The target was a type II toxin-antitoxin system HicA family toxin from unclassified Candidatus Micrarchaeota.

Target sequence: MGDKLPQISGRELIRVLGKIGIVPVAQRGSHVKLRGYYKEQLRYTTIPVHSNEDLPCGVIKAVLGDLGISRDEFFKLLE

Starting nanobody, numbered sequentially along the chain: QVQLQESGGGLVQPGGSLRLSCAASGSDVSNLVMGWYRQAPGKQREQVATITYDGDTFYADSVKGRFTISRDNAKNTVYLQMNSLKPEDTAVYYCNANWDDERGRIEESWGQGTQVTVSS

The two are predicted to dock like this:
Amino acid sequence: MGDKLPQISGRELIRVLGKIGIVPVAQRGSHVKLRGYYKEQLRYTTIPVHSNEDLPCGVIKAVLGDLGISRDEFFKLLE
Amino acid sequence: QVQLQESGGGLVQPGGSLRLSCAASGSDVSNLVMGWYRQAPGKQREQVATITYDGDTFYADSVKGRFTISRDNAKNTVYLQMNSLKPEDTAVYYCNANWDDERGRIEESWGQGTQVTVSS
Repeated sequence: MGDKLPQISGRELIRVLGKIGIVPVAQRGSHVKLRGYYKEQLRYTTIPVHSNEDLPCGVIKAVLGDLGISRDEFFKLLE
Repeated sequence: QVQLQESGGGLVQPGGSLRLSCAASGSDVSNLVMGWYRQAPGKQREQVATITYDGDTFYADSVKGRFTISRDNAKNTVYLQMNSLKPEDTAVYYCNANWDDERGRIEESWGQGTQVTVSS
């Protein structure tokens, strides 16, 4: 396994997902709900935003799973 | 129903500034996820800036450091301050509002748009 997921905050992940049209649409406490089309399907996910704290790797993986974004595709979005 | 009215667009020279306004009715802006989007001719509509219930802000890379989204709850209005404008900022700018209804569904409203033109 050559690539590992970066250490990024919830704010940074939201910014990156905005590049492909997945954007905030609601909030409950520290959790921001996002929505957008990816691969012609409407997708939703929720991202915790705690100041500048990096997300646990498991949270990033869950978000990518919700959105149908592969690790390779995510790496390209980070460029 | 939430209704949005944009204003403040116009013609400006490169390096100039404009402030867009989006007046909301039908709900308090503090209960909405609001944002600005733009669409240039022949291009897809893109996110410019978003402000959440708690006032967190998110910006497109192309405008970060130059544009600021803000909210005035007393006037029920969201603003986009645009500084250091470039010709590539030329577009129709749309105000957008989103919220959860009581059932957890995402509702959405758009303004009609305001033209911003950055030209010598």

Every structure and every statement about binding here came from computation, and none was measured.

The first mutant carried p.Asp54Leu in CDR2, where the aspartate had packed against and hydrogen-bonded to the target's Gln27. No change in affinity was expected relative to the starting design, which remained the incumbent. Leu54 touched the target's Gln27 and Gly29 without hydrogen bonding, and Tyr53 lost its backbone bond to Gln27. New contacts to that glutamine from the binder's Thr52 and Asp56 may have compensated.

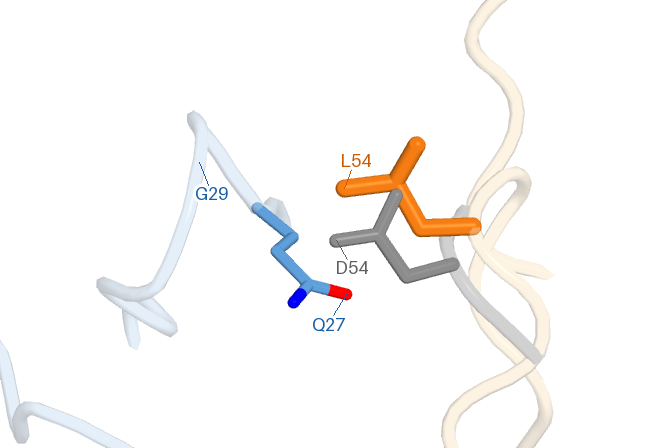
The p.Asp54Leu swap beside target Gln27 and Gly29, with the old side chain in gray, the new one in orange and target residues in blue. Only one of the repeated predictions is pictured each time, with dashes for its possible hydrogen bonds; the description keeps to bonds found in a majority of the models.

The swap p.Asp56Trp replaced a CDR2 residue that formed a salt bridge with Arg11, on a target helix. Affinity was expected to stay about the same, so the incumbent stood. Trp56 lay against the target's Arg11 and Val49, while the binder's Tyr53 again lost its backbone bond. Broader packing plausibly offset the missing charge pair.

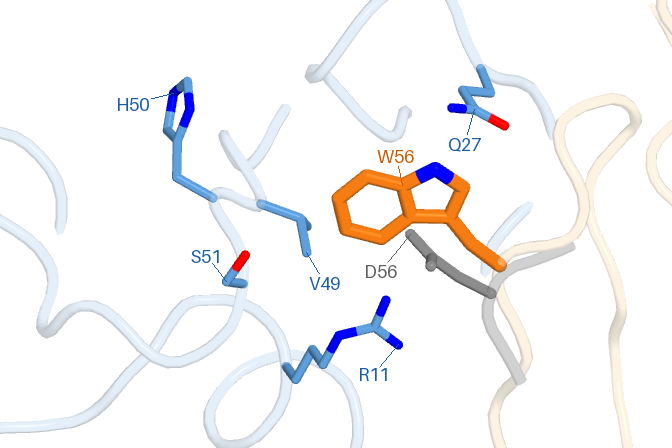
The p.Asp56Trp swap with target Arg11, Gln27 and Val49.

Also in CDR2, p.Phe58Met removed a ring that rested on the target's Arg11, Ile14 and Pro24. This was expected to reduce affinity and was not kept. Met58 reached Ile14 and Pro24 but not Arg11, suggesting that a flat aromatic face suited the arginine better than a thin, flexible chain.

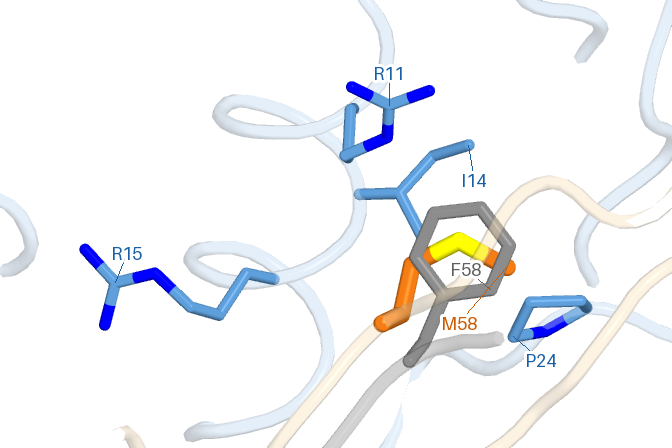
The p.Phe58Met swap with target Arg11, Ile14 and Pro24.

One mutant combined p.Val33Trp in CDR1 with p.Thr52His in CDR2. The valine had sat on the target strand at Pro24, Val25 and Ala26, and the threonine had hydrogen-bonded to Gln27 just beyond. A large reduction in affinity was expected, and both swaps were dropped. No reliable binding arrangement emerged. The added bulk may have crowded the strand, but neither swap could be blamed alone.

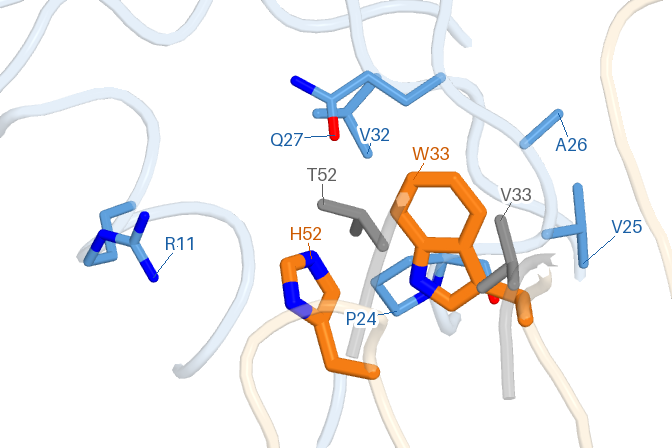
The p.Val33Trp and p.Thr52His swaps along target Pro24 to Gln27.

Next came p.Thr50Asp in CDR2 with p.Asn98Leu in CDR3, whose original residues touched the target's Pro24 and Val25, respectively. The pair was expected to reduce affinity sharply and was discarded. The complex could not be modelled with confidence. A charge against proline or a poorly fitting leucine could each have been responsible.

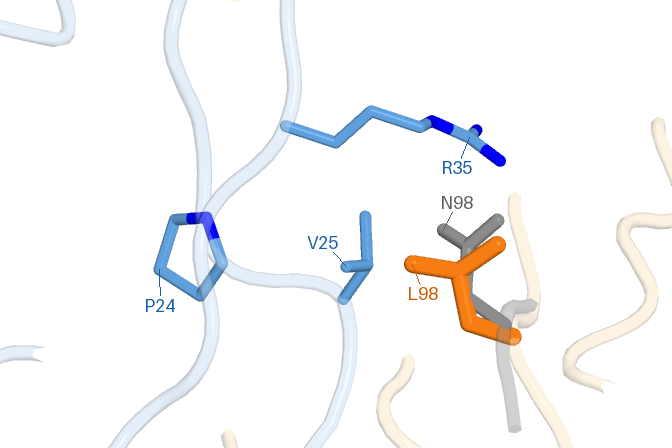
The p.Asn98Leu swap, overlaid on the incumbent's pose, with target Pro24, Val25 and Arg35.

Within CDR3, p.Asn98Asp was paired with p.Ile106Val. Both old residues contacted the target's Val25, and the isoleucine also met its Lys33. Reduced affinity was expected, leaving the incumbent in place. The placement on the target was uncertain, so contacts offered no explanation, though a carboxylate beside valine might have been costly to desolvate.

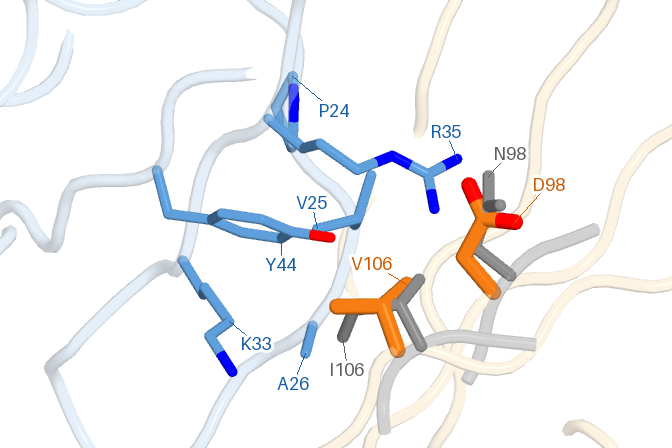
The p.Asn98Asp and p.Ile106Val swaps near target Val25, Lys33 and Arg35.

The swaps p.Val33Leu and p.Asp56Glu lengthened the side chain over target Pro24 to Ala26 and the one paired with target Arg11. Together they were expected to reduce affinity, and neither was retained. Both preserved the original chemistry, hinting that shape or reach mattered, but without a dependable model of the complex the cause stayed open.

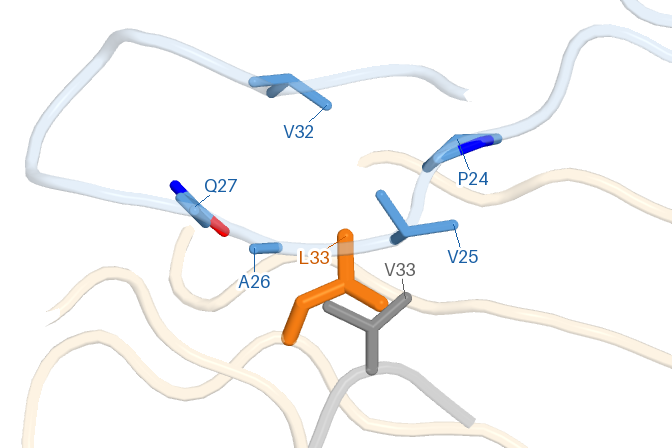
The p.Val33Leu swap with target Pro24, Val25 and Ala26.

In CDR2, p.Thr52Leu and p.Asp54Ser together changed residues that each hydrogen-bonded to the target's Gln27, which the aspartate also packed against. This mutant was expected to enhance affinity greatly and became the incumbent. Leu52 nestled against the target's Pro24, Gln27 and Val32, while Ser54 preserved the hydrogen bonding to Gln27. The binder's Thr57 also gained a backbone hydrogen bond to target Arg11. Covering a nonpolar patch while keeping the glutamine satisfied was a likely reason, although the credit belonged to the pair.

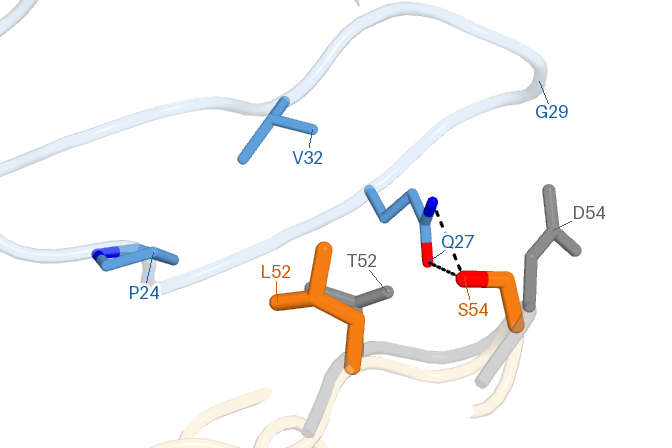
The p.Thr52Leu and p.Asp54Ser swaps with target Pro24, Gln27 and Val32.

On that background, p.Asn98Arg replaced the CDR3 asparagine lying against the target's Val25. It was expected to reduce affinity and was set aside. Arg98 still touched Val25 but brought its positive charge close to the target's Arg35, and the two probably repelled each other.

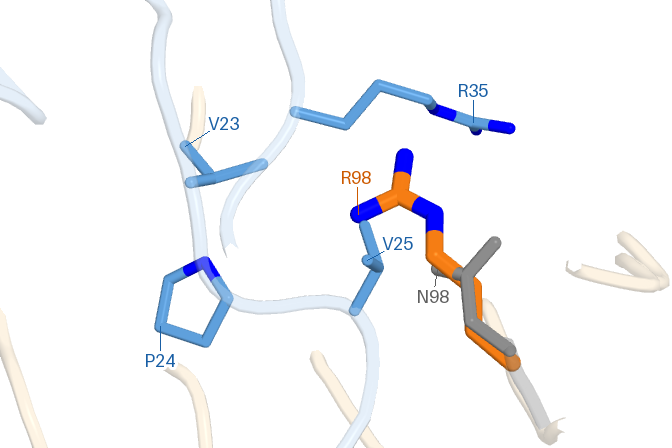
The p.Asn98Arg swap with target Val25 and Arg35.

With p.Leu52Gln, an amide took the place of the leucine that contacted target Pro24, Gln27 and Val32. The expected reduction in affinity was large, and leucine stayed. No trustworthy pose was found. Because glutamine is similar in size but polar, the result suggested that this patch favored a hydrophobic partner.

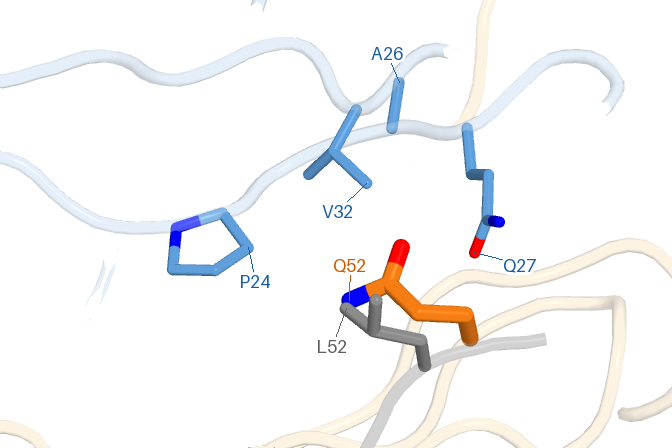
The p.Leu52Gln swap with target Pro24, Gln27 and Val32.

The mutant p.Asn98Val put a branched, nonpolar residue where asparagine met the target's Val25. Affinity was expected to fall, so the incumbent held. Val98 maintained that contact, but the binder's Ile106 lost touch with target Lys33. Hydrophobicity alone seemed insufficient here, and branching near the backbone may have disturbed CDR3.

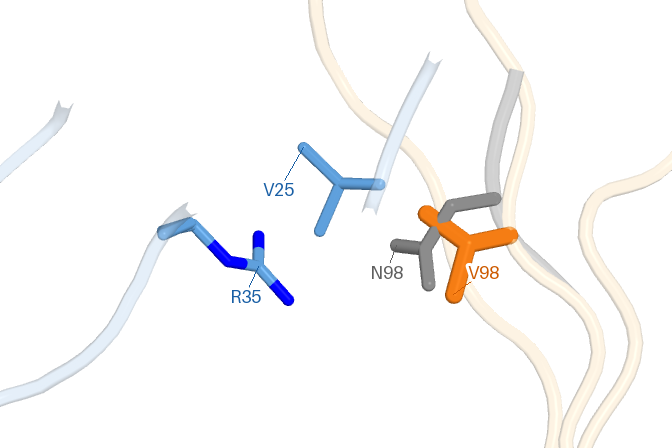
The p.Asn98Val swap with target Val25 and Arg35.

The swap p.Phe58Pro altered the aromatic residue that, in this incumbent, covered the target's Arg11 and Ile14. It was expected to reduce affinity severely and was rejected. Pro58 touched only Ile14, and the binder's Thr57 lost its backbone bond to Arg11. Elsewhere, framework Lys64 approached the like-charged target Arg15, and Asp100 gained contact with target Arg28. As with methionine, losing the packing on Arg11 probably hurt, and proline may also have distorted the neighboring backbone.

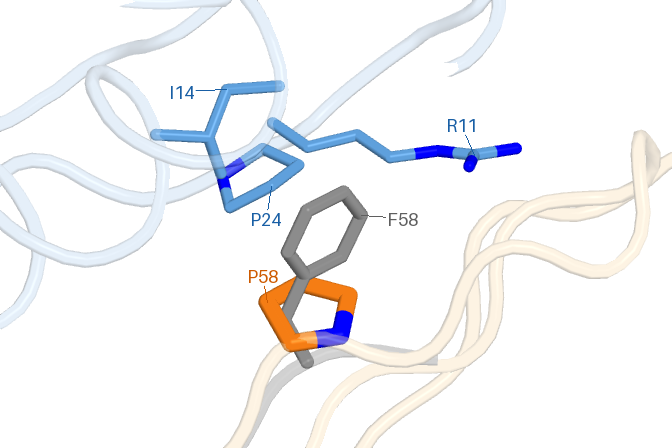
The p.Phe58Pro swap with target Arg11, Ile14 and Pro24.

In CDR1, p.Val33Ile added a methyl group to the residue resting on target Pro24, Val25 and Ala26. The expected affinity was essentially unchanged, and valine was retained. Ile33 made the same contacts, although the binder's Ile106 no longer reached target Lys33. The site apparently had room for the extra carbon but gained little from it.

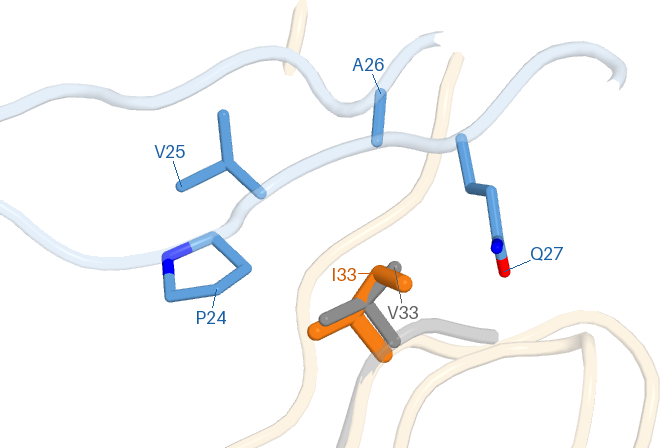
The p.Val33Ile swap with target Pro24, Val25 and Ala26.

Another mutant, p.Asn98Ser, shortened the CDR3 side chain that leaned on the target's Val25. This swap was expected to enhance affinity and was carried forward. Ser98 kept the packing and added a hydrogen bond to the Val25 backbone. The binder's Trp99 formed a backbone-to-backbone bond with the same valine, and Asp100 settled against target Ala26 and Arg28. A small hydroxyl-bearing residue probably let the loop lie closer to the strand, with a side-chain bond that asparagine, arginine and valine had not made.

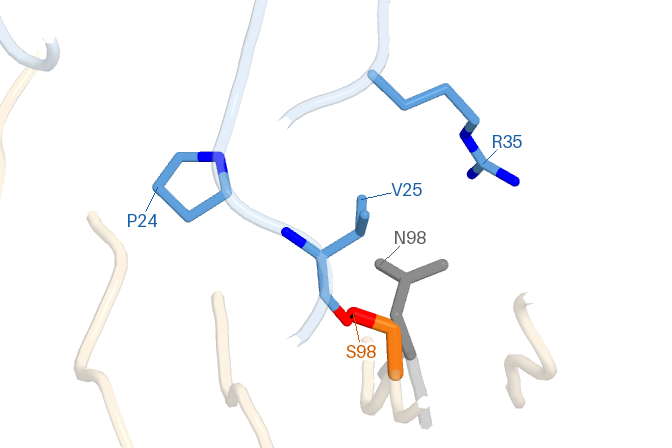
The p.Asn98Ser swap with target Pro24, Val25 and Arg35.

Tested alone, p.Ile106Val trimmed the CDR3 residue touching target Val25 and Lys33. No appreciable effect on affinity was expected, and the incumbent kept isoleucine. Val106 contacted only Val25, but the binder's Asp100 gained a salt bridge with Lys33, perhaps balancing the loss. This pointed to p.Asn98Asp as the likelier problem in the earlier pairing, though the backgrounds differed.

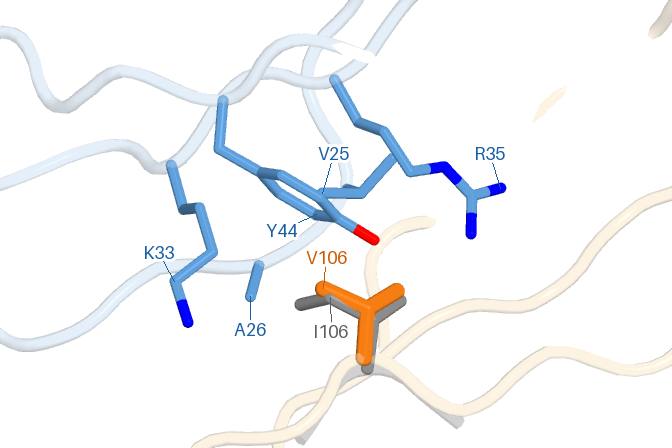
The p.Ile106Val swap with target Val25 and Lys33.

The CDR2 swap p.Tyr53Pro replaced a residue that packed against the target's Gln27 and formed a backbone hydrogen bond with it. Enhanced affinity was expected, making this mutant the incumbent. Pro53 retained the packing without the hydrogen bond, so its contacts did not explain the gain. Proline may have stiffened the loop in a shape suited to the target.

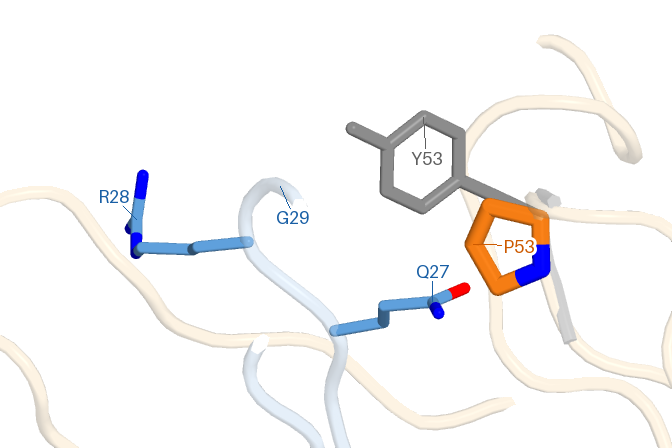
The p.Tyr53Pro swap with target Gln27, Arg28 and Gly29.

That mutant was the best overall, combining p.Thr52Leu, p.Tyr53Pro, p.Asp54Ser and p.Asn98Ser. Its interface was modelled with confidence, and its affinity was expected to be greatly enhanced over the starting design.

Final sequence: QVQLQESGGGLVQPGGSLRLSCAASGSDVSNLVMGWYRQAPGKQREQVATILPSGDTFYADSVKGRFTISRDNAKNTVYLQMNSLKPEDTAVYYCNASWDDERGRIEESWGQGTQVTVSS

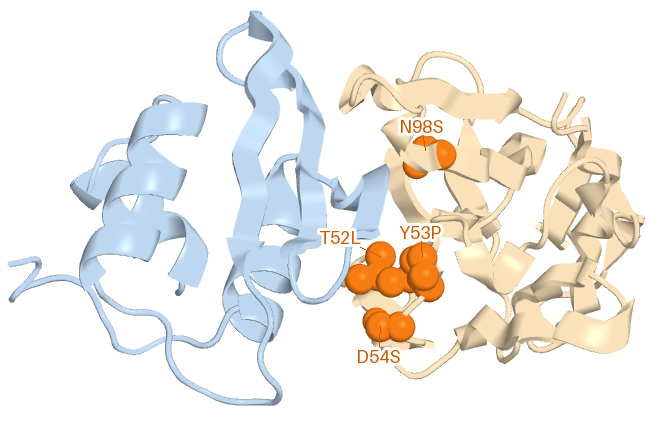
The final complex, with the target in pale blue, the binder in pale orange and side chains that differ from the start as orange spheres.

Overall, the predictions favored a binder fitted closely to the target strand from Val23 to Arg28. In CDR2, they preferred hydrophobic Leu52 against target Pro24 and Val32, rigid Pro53, and small, polar Ser54 bonding to target Gln27, though serine was never tested alone. Aromatic Phe58 was the preferred cover for the target's helical Arg11 and Ile14. In CDR3, they favored Ser98, which bonded to the target's Val25 backbone alongside Trp99. Valine and isoleucine served about equally at binder positions 33 and 106.

Around this core, the binder's Asp56, Asp100 and Glu108 paired with the target's Arg11, Arg28 and Arg35, respectively. Only the first was varied, and tryptophan could stand in for it. Framework Lys64 remained near the like-charged target Arg15 and went untested.

The predictions disfavored glutamine at binder position 52, methionine or proline at 58, and arginine or valine at 98. Leucine or tryptophan at 33, aspartate at 50, histidine at 52, glutamate at 56, and leucine or aspartate at 98 also warranted caution, but their expected losses came only from paired swaps.